# Minibinder edits against a Mucilaginibacter sorting domain protein

The target was the secretion system C-terminal sorting domain-containing protein from Mucilaginibacter.

Target sequence: MKNSIKLAALLMLATTGVFAATPAKTTEPAKDEITVQSSAKNLLVGVSIQKETAGRAYVTFYDNNHNQVMTDFLPKNASVEKVYNLAELPYGTYTMAVASNKQVITKQIQVYKEFGKKTYVFLQ

Starting binder sequence: MEEEEEREKFFNKKFFEILKKQFQKLFEEIEELIMEEEDDEILDKLEEIFQDLQELYLYFYRKYKKLQ

Co-folded model of the target and the binder:
């Protein structure tokens, strides 16, 4: 298994973050903050989860047939920053789901060839 | 020699497709167990088992790709 690549340098793109907001009566910001960053030139996807409450979290990639490609279970009690390397993914469409506690965001990813190089884009 | 190589390639492809189907079924079943379980210690072990199976599947997947 080759997921030991530790890359923190991510191109900041417009994060579509999670805003499955749960209204709260407290002065705290809405819950866990999930941010997804793109670095298509390096075939890297950054995921940041800022946790305020302990809970289970994970990142899952599915292919276009809904087959599980990879699931990374994340620490329960810590904010996390993870980088996923998409270089081994065949060309095609994938769904990345990022869950923390009861907040879930999904991103569609198209892995394709552009000017002779493998790259990807987030689809809307 | 060339005939034997083509037979290995074809057999490996069919073998891997069967393997993939079985692993996907296992992943689905474990996900269902995780969704139903409430005990944190049991959940930790289910997630550990899921991760170990995932690593094994990726190991087979990479060997298959090298033979292609």
């Amino acid at each position: 298994m080759k997921n030991s690549i530790k890359l923190a340098a991510l191109l900041m793109l417009a994060t579509t973050g999670v805003f499955a907001a749960t209204p709260a009566k407290t002065t705290e910001p809405a819950k866990d903050e999930i941010t997804v960053q793109s670095s298509a030139k390096n075939l890297l996807v950054g995921v940041s989860i800022q946790k305020e409450t302990a809970g289970r979290a994970y990142v899952t990639f599915y292919d276009n047939n809904h087959n599980q490609v990879m699931t990374d279970f994340l620490p329960k009690n810590a904010s996390v920053e993870k980088v996923y390397n998409l270089a081994e993914l065949p060309y095609g469409t994938y769904t990345m789901a990022v869950a923390s506690n009861k907040q879930v965001i999904t991103k569609q990813i198209q892995v394709y060839k552009e000017f002779g190089k493998k790259t990807y884009v987030f689809l809307q | 020699m060339e005939e034997e190589e083509e037979r290995e390639k074809f057999f490996n492809k069919k073998f891997f497709e069967i393997l993939k189907k079985q692993f996907q079924k296992l992943f689905e079943e474990i996900e269902e167990l995780i969704m139903e379980e409430e005990d944190d210690e049991i959940l930790d072990k289910l997630e550990e088992i899921f991760q170990d199976l995932q690593e094994l599947y990726l190991y087979f997947y990479r060997k298959y790709k090298k033979l292609q």

Nothing was tested at the bench, so all structures and effects on binding are computed predictions.

## F50L

With F50L, predicted association with the target deteriorated relative to the starting design, the first template. F50, on the binder's second helix, had rested against target Q68, T71 and F73. The mutant could not be placed reliably, perhaps because leucine covered too little of this patch.

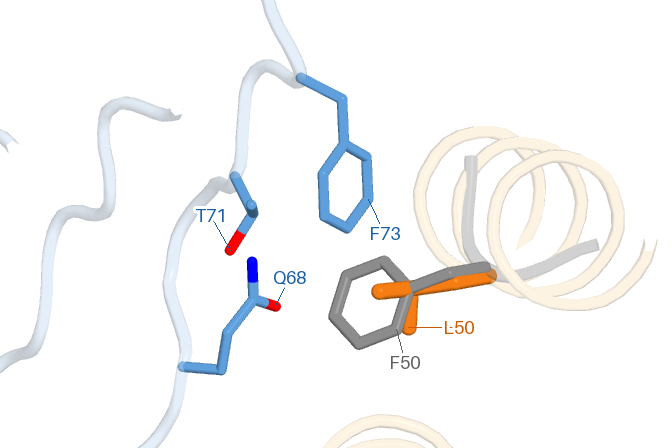
F50L beside target Q68, T71 and F73, with the old side chain gray, the new one orange and target residues blue. Only one of the repeated predictions is pictured each time, with dashes for its possible hydrogen bonds; the discussion ignores those that don't recur across predictions.

## E47Y/R62N

The complex bearing E47Y/R62N was predicted to be far looser than the template's. On helix 2, E47 had formed a salt bridge with target R56 and touched target F73, while R62 had paired with target E88. No dependable pose emerged. Losing the charge pairs was a plausible cause, though neither edit was isolated.

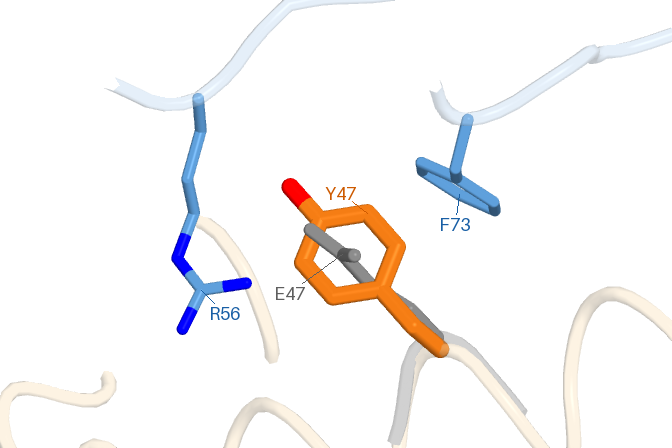
E47Y with target R56 and F73.

## L43F/K65N

Put simply, L43F/K65N was expected to make the binder stick less tightly. Along helix 2, L43 had leaned on target R56, whereas K65 only grazed target E88. A phenyl ring may have crowded the arginine, but the mutant's placement was too uncertain to tell.

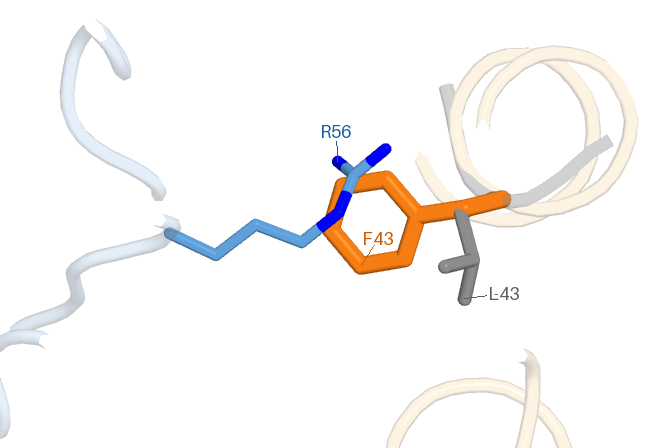
L43F next to target R56.

## L58F

For L58F, computed binding showed a gain over the template. Late in helix 2, leucine had scarcely reached target V69. Phenylalanine settled against target M70 as the binder shifted, suggesting that a larger nonpolar side chain could better reach this hydrophobic stretch of strand. This mutant became the template.

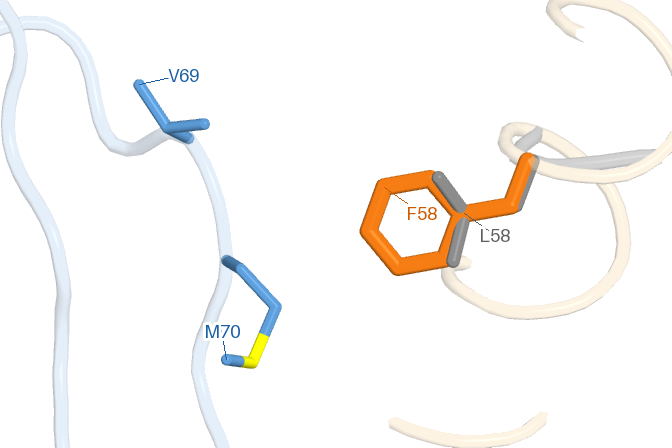
L58F with target V69 and M70.

## Q24N/Q54N

With Q24N/Q54N, modelled association deteriorated sharply. Q24, on helix 1, had hydrogen-bonded to the backbone of target Q68. Q54, on helix 2, had bonded to target Q68 and the T71 backbone while lying against M70 and T71. Asparagine keeps the amide but is a methylene shorter, so these bonds may have been hard to reach in this template. No clear binding mode was found.

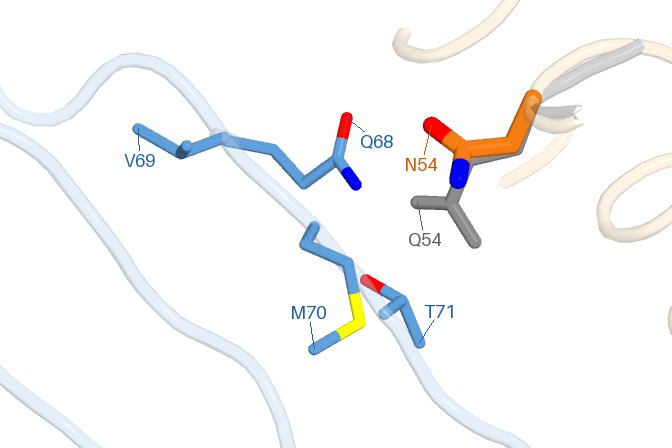
Q54N with target Q68, V69, M70 and T71.

## E31Q/F50V

The E31Q/F50V complex was predicted to be looser than the template's, and its geometry was unresolved. E31, on helix 1, had only brushed target T60, Y62, Q68 and T71. Valine removed the binder ring that covered target Q68, T71 and F73. The loss echoed F50L, although E31Q could have contributed.

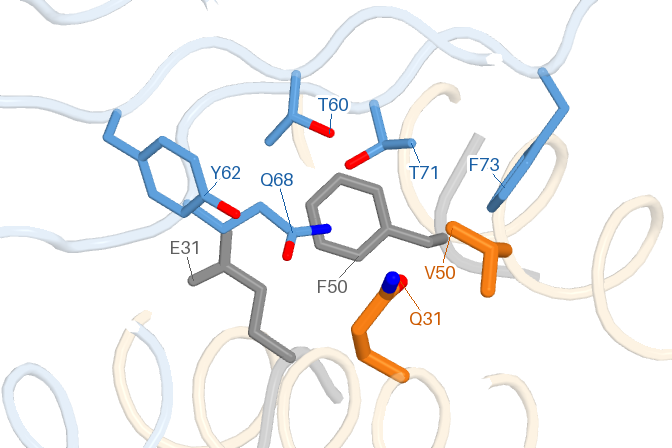
F50V and E31Q with target T60, Y62, Q68, T71 and F73.

## Q24N

Q24N alone was expected to make the binder hold less tightly. The shorter amide may have strained the hydrogen bond to the target Q68 backbone, though there was no trustworthy pose to check. The drop was milder than with Q24N/Q54N, implying that Q54N had added to that loss.

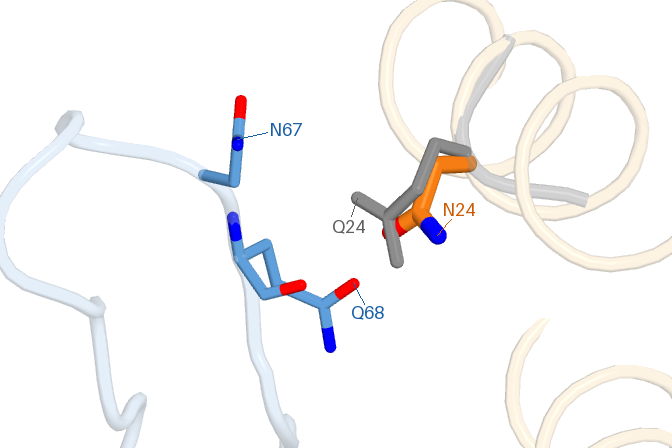
Q24N near target N67 and Q68.

## K20Q/Q24N/E31H

Predicted binding for K20Q/Q24N/E31H came out ahead of the template. All three edits lay on helix 1. K20 had lacked a steady partner, but Q20 met target N67. N24 kept the bond to the target Q68 backbone and also touched and hydrogen-bonded to N67. Where E31 had made glancing contact, H31 lay against target Y58 and T71 and hydrogen-bonded to T71, as suits a polar ring.

The binder also moved, bringing its I34, M35 and E37 to target K102. Since Q24N alone had been unfavorable, one or both of its companions probably supplied the benefit. All three were carried forward in the new template.

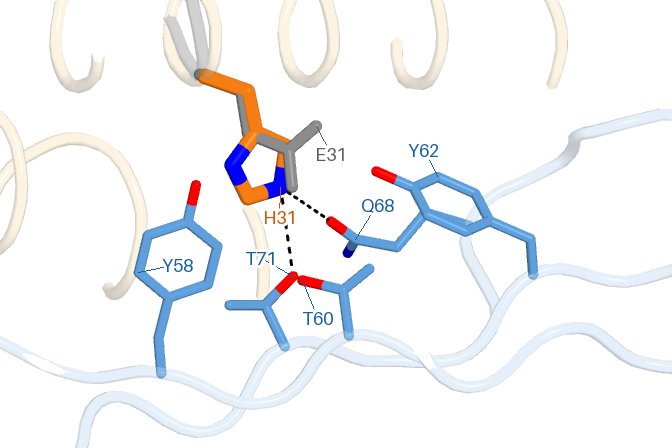
E31H with target Y58, T60, Y62, Q68 and T71.

## Q54N

With Q54N, computed association deteriorated greatly. N54 still hydrogen-bonded to target Q68, but gave up glutamine's bond to the target T71 backbone and its packing against M70 and T71. The pose changed, and binder F58 left M70 too. In this setting, the longer side chain apparently helped hold helix 2 against the strand.

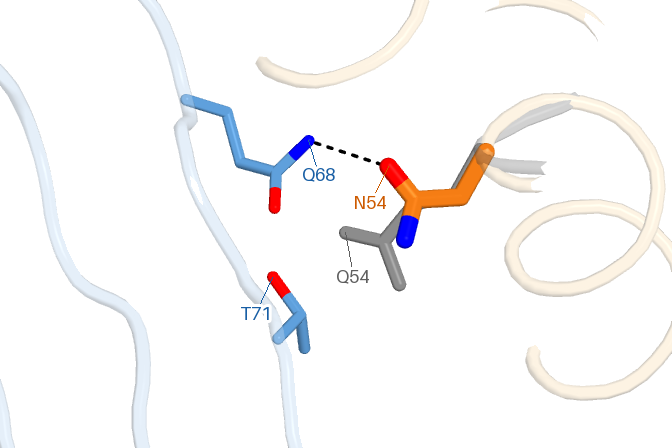
Q54N beside target Q68 and T71.

## H31N/E47R/F50W

The complex with H31N/E47R/F50W was modelled as far looser than the template's, with no reliable arrangement. Asparagine removed the histidine ring from target Y58 and T71, arginine put a like charge where E47 had paired with target R56, and tryptophan added bulk by target Q68, T71 and F73. Any of these could have been responsible.

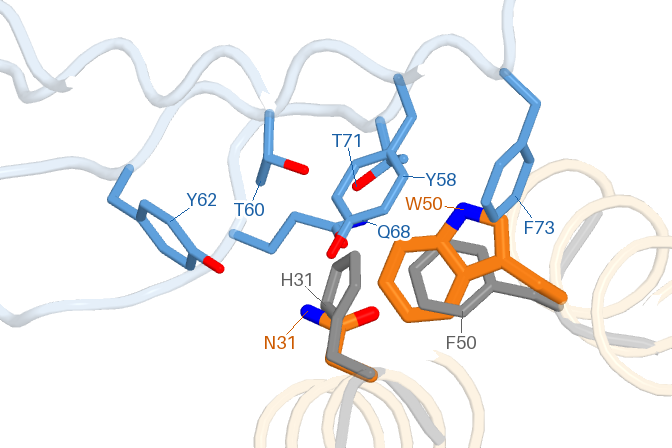
H31N and F50W with target residues including Y58, Q68, T71 and F73.

## E55A

In short, E55A was predicted to weaken the binder's grip. Neither side chain at this helix 2 position contacted the target steadily, so the effect appeared indirect. As the binder shifted, its H31 reached target F73, M35 reached target R56 and F58 reached target V69. Binder I34, M35 and E37 lost target K102, which may have outweighed those gains.

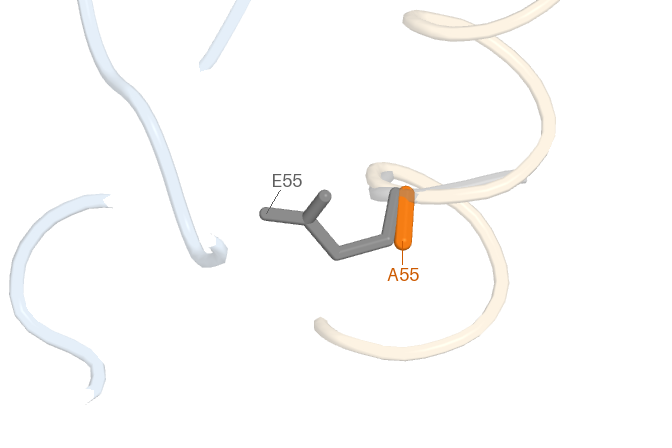
E55A, with no target residue near enough to draw.

## I18V/Q54N

For I18V/Q54N, computed binding showed a large loss against the template, and the binder's position was uncertain. I18, on helix 1, had no lasting target contact, while Q54 had engaged target Q68, M70 and T71. The result resembled Q54N alone, with no sign of rescue by valine.

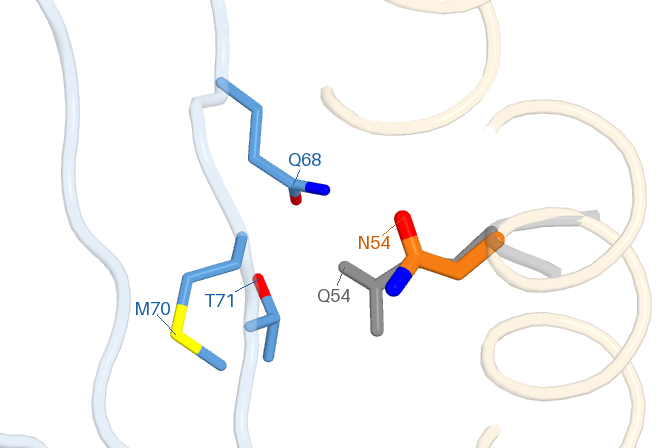
Q54N with target Q68, M70 and T71.

## Q54N/E55A

With Q54N/E55A, predicted association improved, although each edit alone had harmed the same template. In a shifted pose, N54 hydrogen-bonded to the backbone of target V69 and T71 and kept contact with M70, without glutamine's bond to Q68. A55 still had no steady partner.

As with E55A alone, binder H31, M35 and F58 gained target F73, R56 and V69, respectively. Binder N24 lost its packing on target N67 and its Q68 backbone bond, and binder I34 lost its bond to target K102. Alanine may have permitted a seating in which the shorter amide fitted the strand backbone. The double mutant became the template.

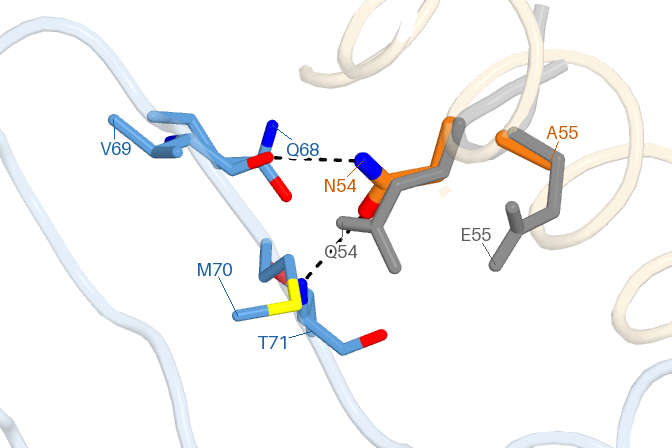
Q54N and E55A with target Q68, V69, M70 and T71.

## L43D/F58Y

The L43D/F58Y complex was expected to be much looser than the template's, and no convincing pose was obtained. Binder L43 had touched target R56, and F58 had nestled among target V69, E88 and L89. A tyrosine hydroxyl may have fitted poorly there, or aspartate may have destabilized an already acidic stretch of helix 2.

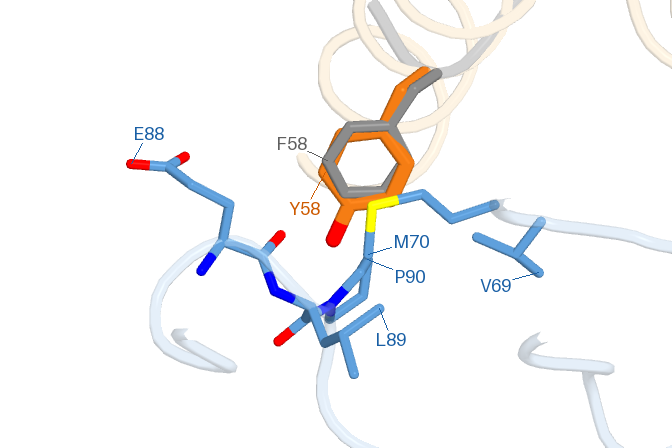
F58Y among target V69, M70, E88, L89 and P90.

## D44L/F50Q

Put simply, D44L/F50Q made the binder stick far less tightly in the prediction. Neither D44 nor L44 had a steady partner in this template. Q50 hydrogen-bonded to the target T71 backbone and still touched F73, but no longer packed against T71. Binder L43 lost target R56, while N24 regained its earlier contacts with target N67 and Q68. The added hydrogen bonds seemed a poor substitute for an aromatic face, though D44L may have shared the blame.

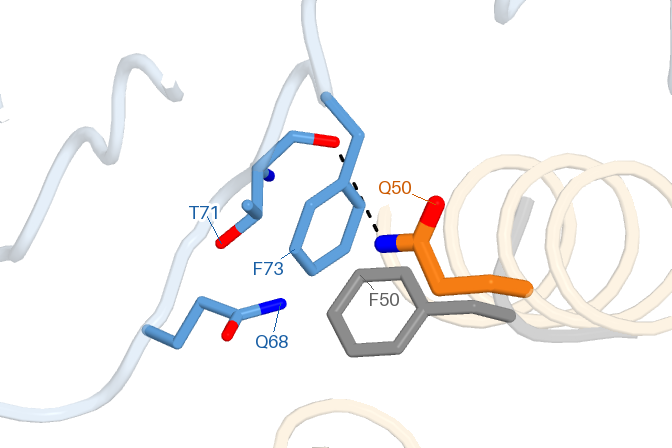
F50Q with target Q68, T71 and F73.

## E47D/Y57S/Y61L

Modelled binding for E47D/Y57S/Y61L fell far below the template's, leaving the new contacts unknown. On helix 2, E47 had paired with target R56 and touched F73, Y57 had skimmed target Q68 and V69, and Y61 had covered target V69 and P90. Every replacement was smaller, so both salt-bridge reach and nonpolar coverage may have suffered.

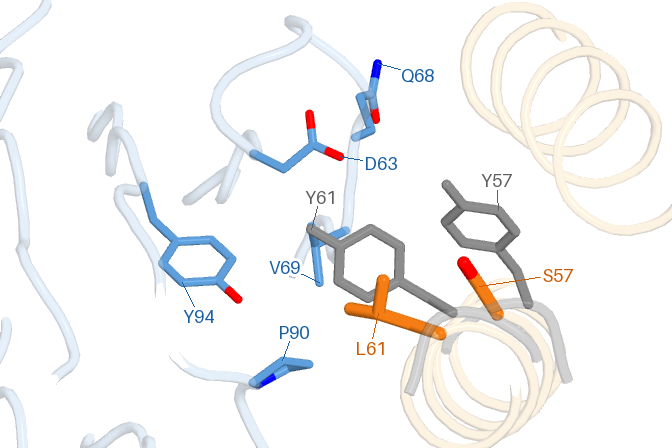
Y61L and Y57S with target D63, Q68, V69, P90 and Y94.

## Q20T/D44Q

With Q20T/D44Q, predicted association held about level. T20 touched target N67 without glutamine's hydrogen bond, and binder position 44 remained unengaged. Binder N24 traded its bond to target N67 for packing there and a bond to the Q68 backbone. Binder Y61 gained target Y94, while E47 lost target F73. These exchanges appeared to cancel, and the template was retained.

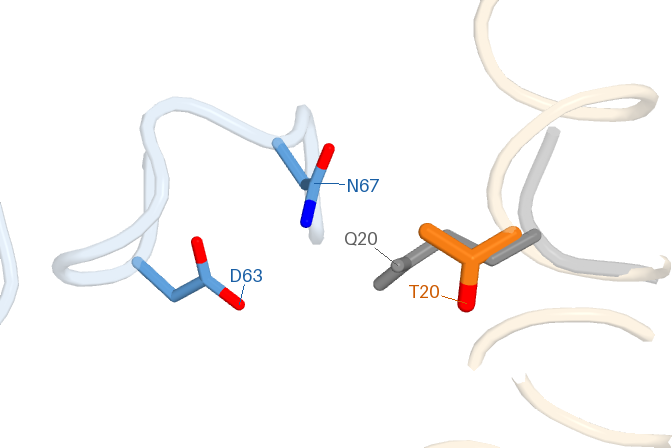
Q20T near target D63 and N67.

## L43S/K63E

The complex bearing L43S/K63E was predicted to be tighter than the template's. Where leucine had simply rested on target R56, serine hydrogen-bonded to it. Binder E37, in the loop, added a backbone hydrogen bond with R56, and F58 recovered target M70. A small hydroxyl side chain plausibly suited the arginine better. Binder position 63 had no steady contact before or after, but its charge reversal could also have mattered. Both edits entered the template.

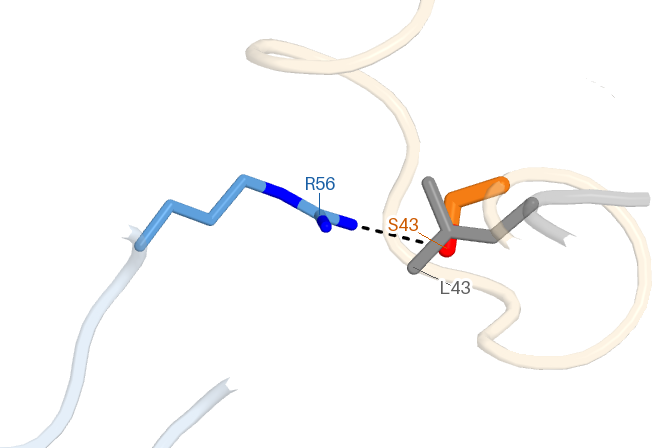
L43S beside target R56.

## E6L/K65M

E6L/K65M was expected to leave the binder sticking much as before. Position 6, on helix 1, made no regular target contact with either residue. M65 lay against target P90 as K65 had, suggesting that this contact needed only a nonpolar stretch of side chain. Neither edit was kept.

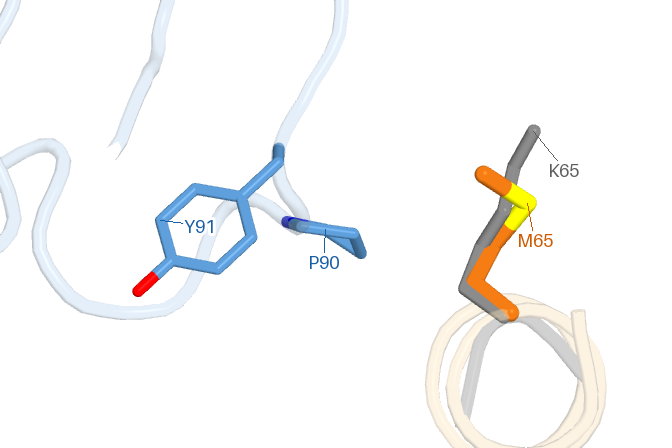
K65M with target P90 and Y91.

## K20Q/Q24N/E31H/L43S/Q54N/E55A/L58F/K63E

The best design overall carried these eight edits. It was predicted to bind far better than the starting design, with a confidently modelled interface.

Final binder sequence: MEEEEEREKFFNKKFFEILQKQFNKLFEEIHELIMEEEDDEISDKLEEIFQDLNALYFYFYREYKKLQ

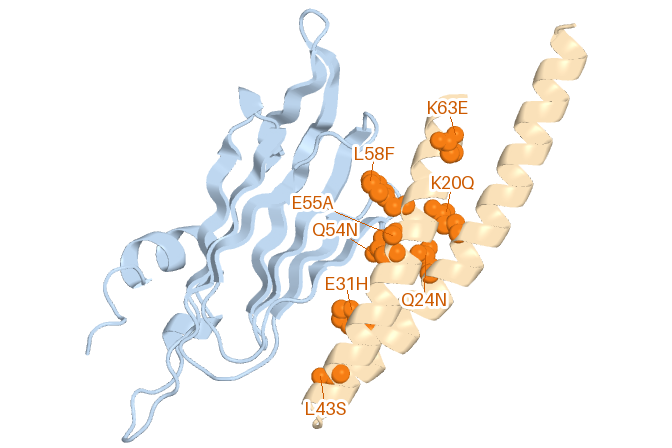
The final complex, with the target pale blue, the binder pale orange and side chains that differ from the start as orange spheres.

## What the predictions favored

The predictions favored aromatic binder side chains over the target's strands and adjoining loop: F50 on T71 and F73, F58 on V69, M70, E88 and L89, H31 on Y58 and F73, and Y61 on V69 and P90. Single edits supported phenylalanine over leucine at 50 and 58, whereas the evidence for H31 and Y61 came from combined edits.

Polar partners completed the interface. Binder Q20 and N24 offered amides to target N67, and binder N54 bonded to target Q68 and the V69 and T71 backbone. Target R56 was met by binder S43 and E47, with I34, M35 and E37 alongside. Binder D40 and R62 formed salt bridges with target K76 and E88, respectively.

The changes to avoid were replacements of binder F50 or E47, since every mutant carrying one lost predicted affinity, though E47 was never edited alone. Combinations containing L43F, L43D or F58Y also fared poorly. Shorter amides depended on context: N24 was favored only alongside K20Q/E31H, and N54 only alongside E55A.